Side-chain replacements in a nanobody against a Streptomyces DUF3179 domain-containing protein

Target sequence (possibly one domain of the full protein): MLARDRSGRLADKDVVVGVRRGPHRLAISKERIEREGSVRAELGGAPVTVRWDRNLGTARSARDSDRDPAEAFDAMWFAWYAFYPDTRVLP

Starting nanobody, numbered sequentially rather than by an antibody scheme: QVQLQESGGGLVQAGGSLRLSCAVSGIIVRYATTYWYRQAPGKQRELVAIIPNLGRTKYADSAKGRFTISRDNTKNTVYLQMDNLKPEDTAVYYCNALRRYSSYWGQGTQVTVSS

The two are predicted to dock like this:
């Protein structure tokens, strides 16, 4: 029952950091975040930043303002897409 | 060496409950995203529930309101509590853990729900 992304944006077994804030969803390649140290994007009309945490071996959402913090967690791309097919994607 | 071992499956009457366990060694389950999947005979494996390394649990529509995923970091174990079981829940249930860039599978535990 898993929907599949056929766009080729990411491979099914690629690891993303999935970001959620309210109804808005963003998947960012985990390798990109590790490589760049941090990634800033727009999500639902407001910025979100995720930063690499070497001790955790993953990214955490950074506090951008007094807004509610975004939730960020590791997922395989196929699992994230199956739950959130309308997700934005940063490969 | 990473190992995942599911247990707690069995035969249960419709309307009953089971609690599955996924005992993990070789990685710290607190830092992993852990999934429960199931596969019925002749069907593709389907995602049931997620407990992320960070944040809130997620459920497939078929499981929402009936199943609960949880984690005990002291025992390095992830659970799936299954309530109000139905014959269509009959499947082999697998846990899967994602840590860093690798995922690891258990061998599965059979759940059979009779009417």
């Amino acid at each position: 029952m898993l929907a599949r992304d056929r766009s080729g944006r990411l491979a099914d077994k690629d690891v993303v950091v999935g970001v959620r804030r309210g109804p808005h969803r963003l998947a960012i390649s985990k390798e990109r975040i590790e490589r760049e140290g941090s990634v800033r994007a727009e999500l639902g009309g407001a910025p979100v930043t995720v930063r690499w945490d070497r001790n955790l071996g993953t990214a955490r959402s950074a506090r951008d303002s007094d807004r509610d913090p975004a939730e960020a967690f590791d997922a395989m791309w196929f699992a994230w897409y199956a739950f959130y097919p309308d997700t934005r994607v940063l490969p | 060496q990473v190992q995942l071992q599911e247990s707690g499956g069995g035969l249960v009457q419709a309307g009953g409950s089971l609690r599955l366990s996924c005992a993990v060694s070789g990685i710290i389950v607190r830092y992993a995203t852990t999934y429960w999947y199931r596969q019925a005979p002749g069907k593709q494996r389907e995602l049931v529930a997620i407990i992320p390394n960070l944040g809130r649990t997620k459920y497939a529509d078929s499981a929402k309101g009936r199943f609960t995923i949880s984690r005990d970091n002291t025992k390095n174990t992830v659970y799936l509590q299954m309530d109000n079981l139905k014959p269509e829940d009959t499947a082999v249930y697998y846990c899967n853990a994602l840590r860093r860039y690798s995922s690891y599978w258990g061998q599965g535990t059979q759940v059979t729900v009779s009417s």

The site on the target spanned a strand from Glu71 to Met76, helical residues Ala79 and Phe83, another helical patch at Lys30, Glu31 and Glu34, and nearby Val15, Arg20 and Leu56. The nanobody's CDR1 and CDR2 hydrogen-bonded to the strand's backbone, while CDR3 reached Val15, Leu56 and the Lys30 patch. All structures and outcomes here were computed, and none was measured in an assay.

Design 1. P52I+G55K+K58F+R99V was made on the starting nanobody. Pro52 had rested on target Phe73, and Gly55 had grazed target Glu71. Lys58 had lain against the target's Arg20, Phe73 and Phe83 and formed a salt bridge with Glu71, while Arg99 had hydrogen-bonded to the backbone of target Leu56. The set ranked worse and was dropped. Ile52 and Phe58 both met Phe73, and Phe58 also met Glu71, but Lys55 and Val99 found no steady partner. The binder's Thr33 and Tyr35 also lost their original bonds to the strand, although Tyr35 made a new one. Disturbed hydrogen bonding may explain the result, but no single replacement could be blamed.

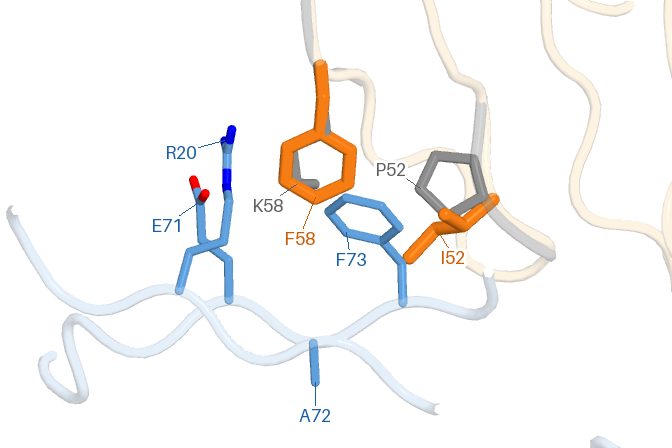
K58F and P52I near target Arg20, Glu71 and Phe73, with the old binder laid onto the new pose, old side chains gray, new ones orange and target residues blue. In every panel, a dashed line is a polar contact in that particular model; a bond that most other predictions lack is treated as absent in the text.

Design 2. R56L replaced a CDR2 arginine that had formed a salt bridge with target Glu71 while sitting near the like charge of target Arg20. It ranked about level with the start and was not kept. The leucine preserved a backbone hydrogen bond to Glu71. Losing an attraction and a repulsion together probably came out even.

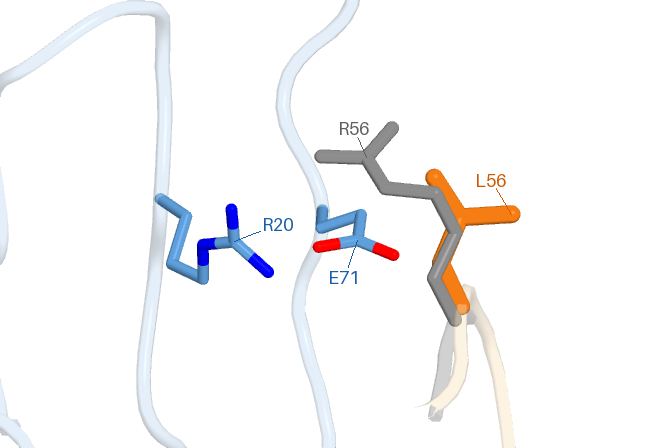
R56L beside target Arg20 and Glu71.

Design 3. K58V changed only the lysine that had paired with target Glu71 and pressed against Arg20, Phe73 and Phe83. This was predicted to improve binding and became the best design so far. Val58 packed on Phe83 alone, and the backbone of binder Arg56 gained a hydrogen bond to Arg20. A compact nonpolar group likely suited the aromatic surface, and removing a positive charge near Arg20 apparently made up for the lost salt bridge.

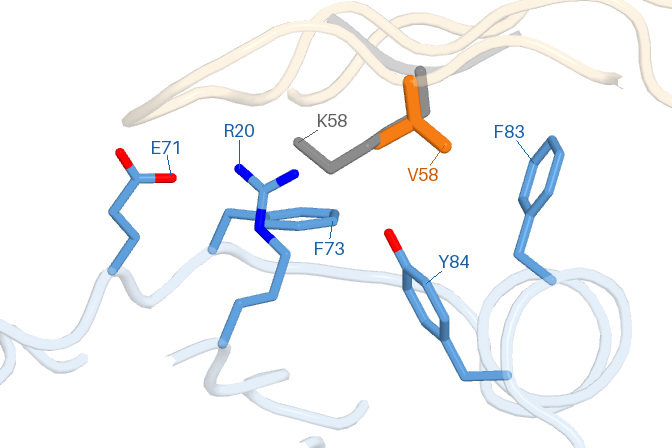
K58V with target Arg20, Glu71, Phe73 and Phe83.

Design 4. Y101S replaced the CDR3 tyrosine that had covered the target's Val15, Lys30 and Glu31 and hydrogen-bonded to Glu34. The calculation strongly disfavored it, so the tyrosine stayed. Ser101 reached only Val15, and neighboring Arg100 lost its backbone bond to target Lys30. Serine offered a hydroxyl, but seemingly lacked the reach and surface to hold this part of the loop down.

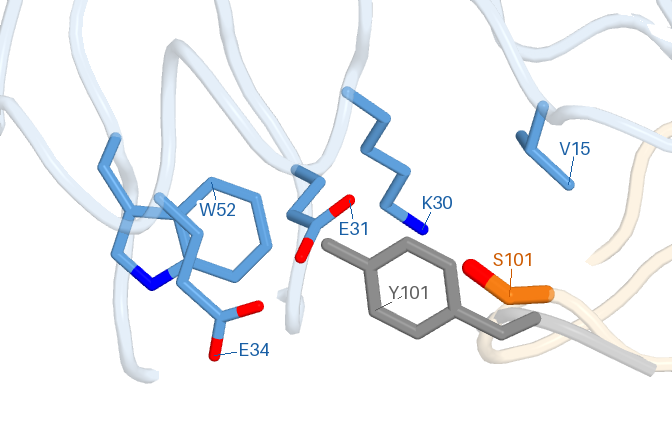
Y101S facing target Val15, Lys30, Glu31 and Glu34.

Design 5. P52F+R56L altered the proline on target Phe73 and the arginine between target Arg20 and Glu71. The pair was predicted to strengthen binding and was carried forward with Val58. Phe52 spread across the target's Phe73, Ala75 and Trp80, and the new leucine packed on Arg20 and Phe73. Binder Leu54 also settled on Phe73, and Tyr35 on target Met76. Since R56L had been neutral in design 2, the larger hydrophobic surface of Phe52 was the likelier cause, although that earlier comparison still had Lys58.

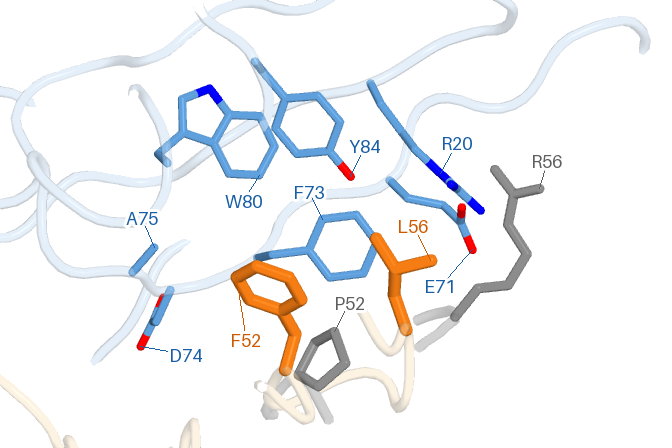
P52F and R56L among target Arg20, Glu71, Phe73, Ala75 and Trp80.

Design 6. F52L+Y59R+R100V+Y101H involved both CDR2 and CDR3. Phe52 had covered target Phe73, Ala75 and Trp80, and Tyr59 had only brushed target Phe83. Arg100 had bonded through its backbone to target Lys30, and Tyr101 had occupied the patch from Val15 to Glu34. This design ranked far lower and was discarded. No reliable pose emerged, so its contacts could not be read. Shrinking two well-packed aromatic residues at once was a plausible cause.

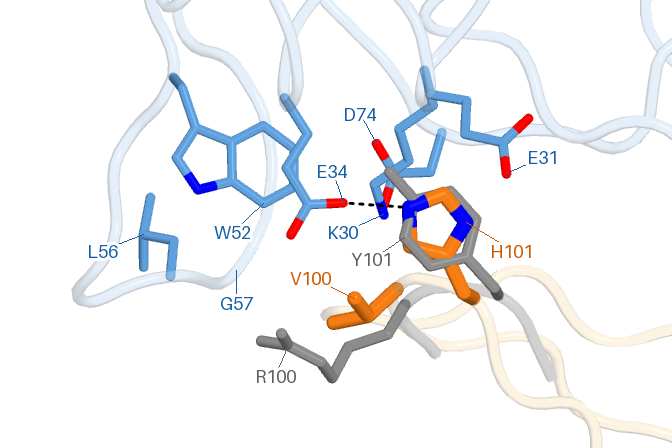
R100V and Y101H with target Lys30, Glu31, Glu34 and Trp52.

Design 7. Y59N+Y101I exchanged the tyrosine at the edge of target Phe83 and the one bonded to target Glu34 and the Lys30 backbone. It was predicted to impair binding greatly, and design 5 remained the best design so far. Asn59 was as peripheral as its predecessor, whereas Ile101 kept just a glancing contact with target Val15. That pointed to position 101, where a branched hydrophobic chain apparently could not stand in for a long, flat ring.

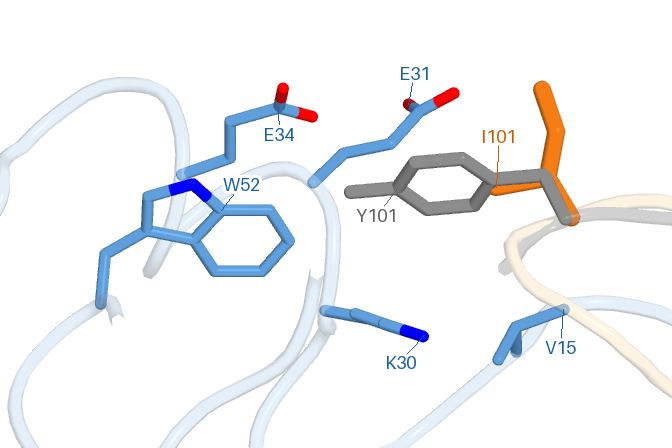
Y101I near target Val15, Lys30, Glu31 and Glu34.

Design 8. F52Y+L54F+V58M+Y59V stayed within CDR2. Phe52 and Leu54 had shared target Phe73, Val58 had packed on target Phe83, and Tyr59 had skimmed it. The ranking was essentially unchanged, and none of these was adopted. Tyr52 kept the phenylalanine's partners, Met58 stayed on Phe83, and Val59 remained marginal. Phe54 turned to target Arg60, and framework Leu47 came off Phe83. Preserving a ring at 52 and a nonpolar chain at 58 may have sufficed, though gains and losses could also have canceled.

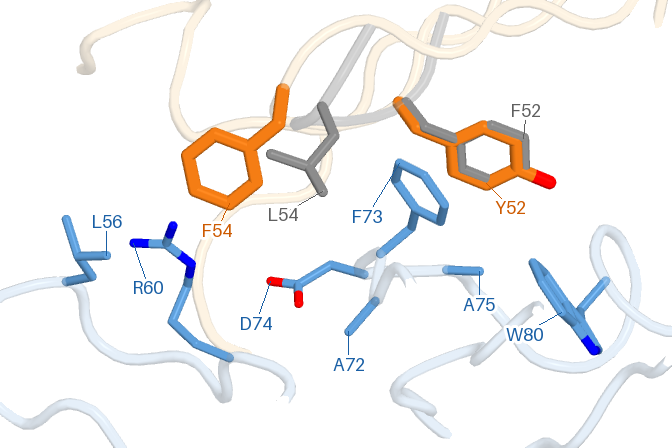
F52Y and L54F with target Arg60, Phe73, Ala75 and Trp80.

Design 9. In Y35L+Y59W+L98F+Y101D, the first replacement removed a tyrosine that had bonded to the backbone of target Met76 and packed on Met76 and Ala79. Tyr59 had been peripheral, Leu98 had nestled among target Val15, Ala75 and Met76, and Tyr101 had bonded to target Glu34. The combination ranked far worse and was set aside. The model could not place it with confidence. A lost hydrogen bond, crowding at 98 or an acid near Glu34 could each have contributed.

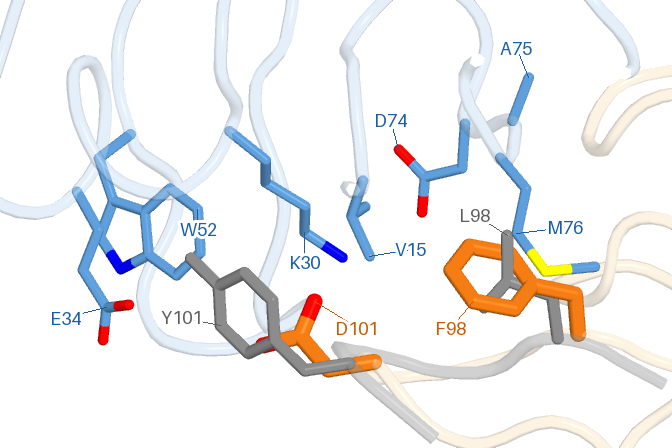
L98F and Y101D with target Val15, Glu34, Ala75 and Met76.

Design 10. L54D+Y101N put small polar residues in place of the leucine on target Phe73 and the tyrosine across target Val15, Lys30 and Glu31. It was heavily disfavored by the calculation and went no further. Again there was no trustworthy pose. Losing the ring at 101 was consistent with design 4, but the aspartate's share could not be separated.

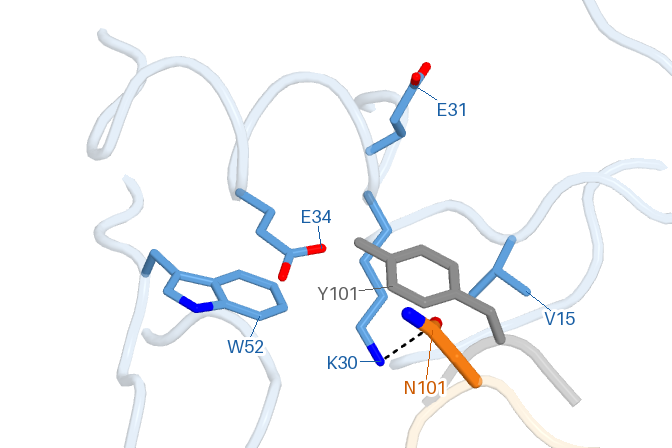
Y101N with target Val15, Lys30, Glu31 and Glu34.

Design 11. I50T+N53S+Y59E+Y101F changed Ile50, which had packed on target Phe83, and Asn53, which had bonded to the backbone of target Asp74. It also changed the peripheral Tyr59 and removed the Tyr101 hydroxyl near target Glu34. Binding was predicted to weaken sharply, so the set was not kept. Thr50 and Ser53 made only faint contact, as did Glu59. Phe101, however, still covered the target's Val15, Lys30, Glu31 and Glu34 and also reached Trp52. The contacts therefore suggested damage in CDR2, without clearing the phenylalanine.

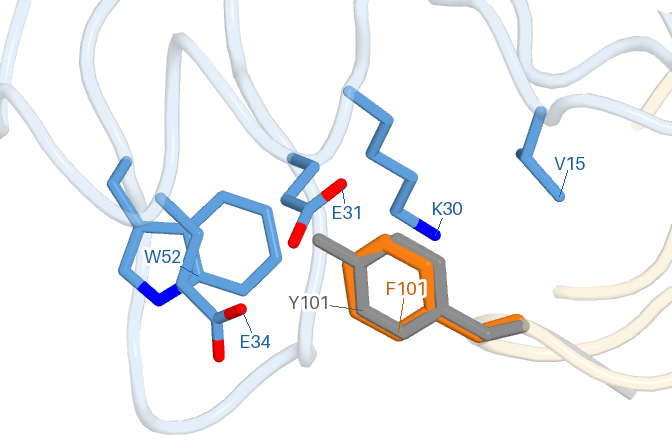
Y101F among target Val15, Lys30, Glu31, Glu34 and Trp52.

Design 12. Y101D alone replaced the ring that had lain on target Val15, Lys30 and Glu31 and bonded to Glu34. It ranked far below the best design so far, which stood. Asp101 lost that packing and brought a negative charge close to Glu34, probably a double penalty. This replacement by itself could have accounted for design 9.

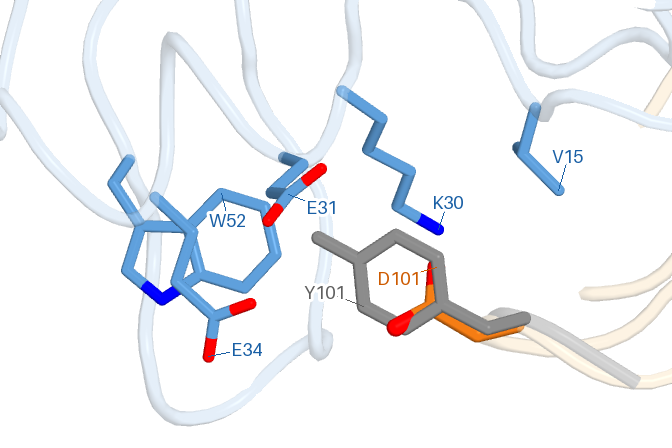
Y101D beside target Lys30, Glu31 and Glu34.

Design 13. V58T swapped a methyl for a hydroxyl on the valine resting against target Phe83. The design ranked lower, and valine was retained. Thr58 still packed on Phe83, so the listed partner did not reveal the difference. Because the two residues are nearly the same shape, the likely cost was placing a polar group against a nonpolar ring.

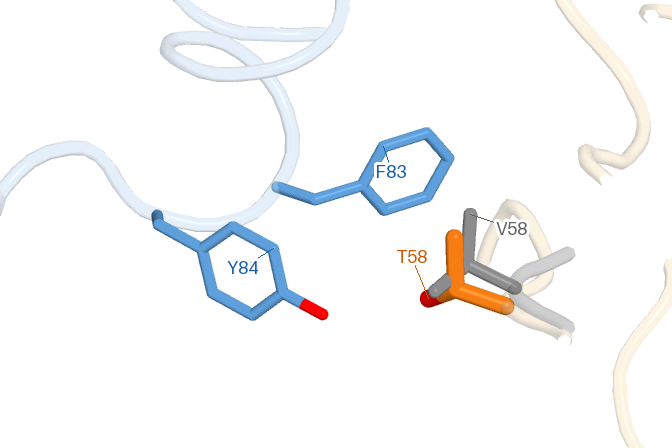
V58T next to target Phe83 and Tyr84.

Design 14. L98V shortened the CDR3 leucine seated among target Val15, Ala75 and Met76. The calculation predicted much weaker binding, and leucine stayed. Val98 touched only Met76, and binder Tyr101 lost its contact with Val15 as well. Leucine's extra reach seemed both to fill this hollow and to support the packing of the nearby ring.

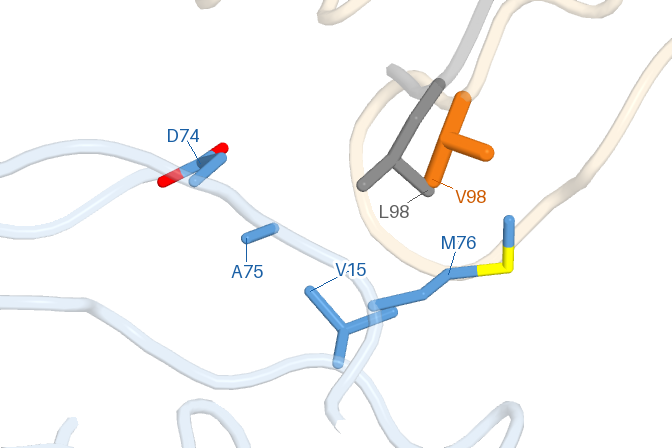
L98V with target Val15, Ala75 and Met76.

Design 15. V58L+Y101R lengthened the residue on target Phe83 and put a positive charge where tyrosine had faced target Glu31 and Glu34. It ranked much worse and was dropped. Leu58 kept Phe83 and added target Tyr84. Arg101 packed on Glu31 and formed a salt bridge with Glu34, but left Val15 and Lys30. Complementary charge apparently did not repay the lost ring, although Leu58 was never examined alone.

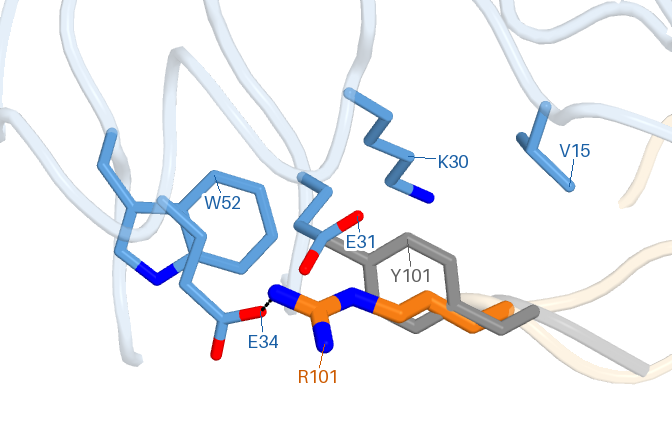
Y101R with target Val15, Lys30, Glu31 and Glu34.

Design 16. R30K+L54N+Y101F+S103E changed Arg30 and Ser103, neither of which had held a steady target contact, along with Leu54 on target Phe73 and Tyr101 at target Glu34. The calculation favored it, and it replaced design 5. Asn54 stayed on Phe73 and added a hydrogen bond to the backbone of target Ala72. Glu103 formed a salt bridge with target Lys13 and packed on Met76. Phe101 lay on the target's Lys30, Glu31, Glu34 and Trp52, while the binder's own Lys30 stayed free. Binder Arg100 gained contact with target Gly57, whereas Phe52 lost target Trp80 and the leucine at 56 lost target Arg20. The new polar contacts may have driven the gain, but no replacement was isolated. The tyrosine hydroxyl was evidently dispensable in this setting.

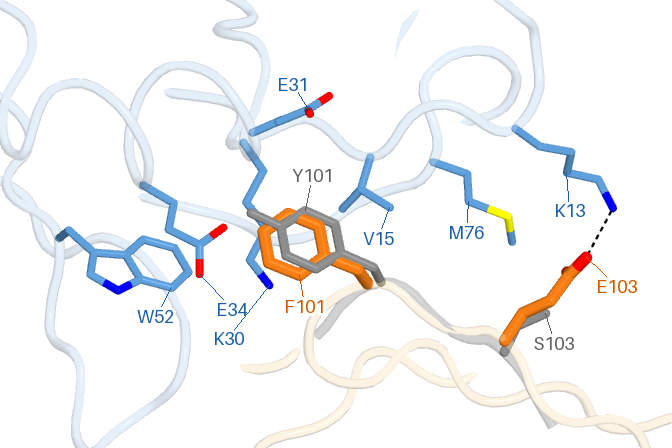
Y101F and S103E with target Lys13, Lys30, Glu31, Glu34, Trp52 and Met76.

Design 16 was the best overall, carrying R30K+P52F+L54N+R56L+K58V+Y101F+S103E. It ranked far higher than the start and had a confidently modelled interface.

Final sequence: QVQLQESGGGLVQAGGSLRLSCAVSGIIVKYATTYWYRQAPGKQRELVAIIFNNGLTVYADSAKGRFTISRDNTKNTVYLQMDNLKPEDTAVYYCNALRRFSEYWGQGTQVTVSS

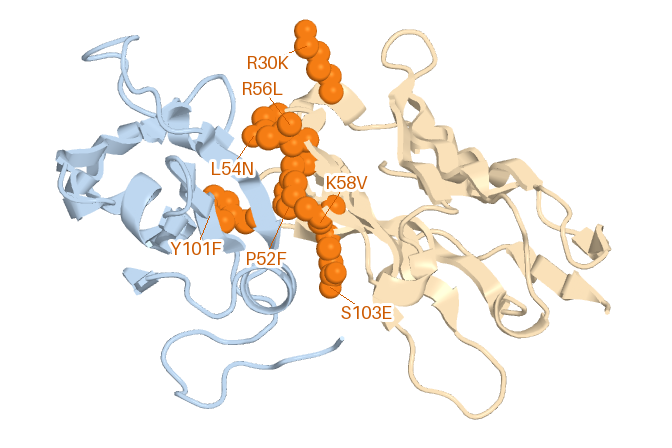
The whole final complex, with the target pale blue, the binder pale orange and side chains that differ from the start as orange spheres.

For this target, the predictions favored a six-membered aromatic ring at binder position 101, lying against the target's Lys30, Glu31 and Glu34, and leucine at 98 to reach Val15, Ala75 and Met76. Around target Phe73 and Phe83 they favored nonpolar packing, with an aromatic residue at 52, valine at 58, and Leu47, Ile50 and Leu56 alongside. The best design kept hydrogen bonds from Thr33, Tyr35 and Asn53 to the target strand's backbone and from Arg99 to that of target Leu56. It added Asn54 at target Ala72 and Glu103 at target Lys13, both favored only as part of a set. The predictions argued against small, aliphatic or charged residues at 101, a shorter chain at 98, and lysine or threonine at 58.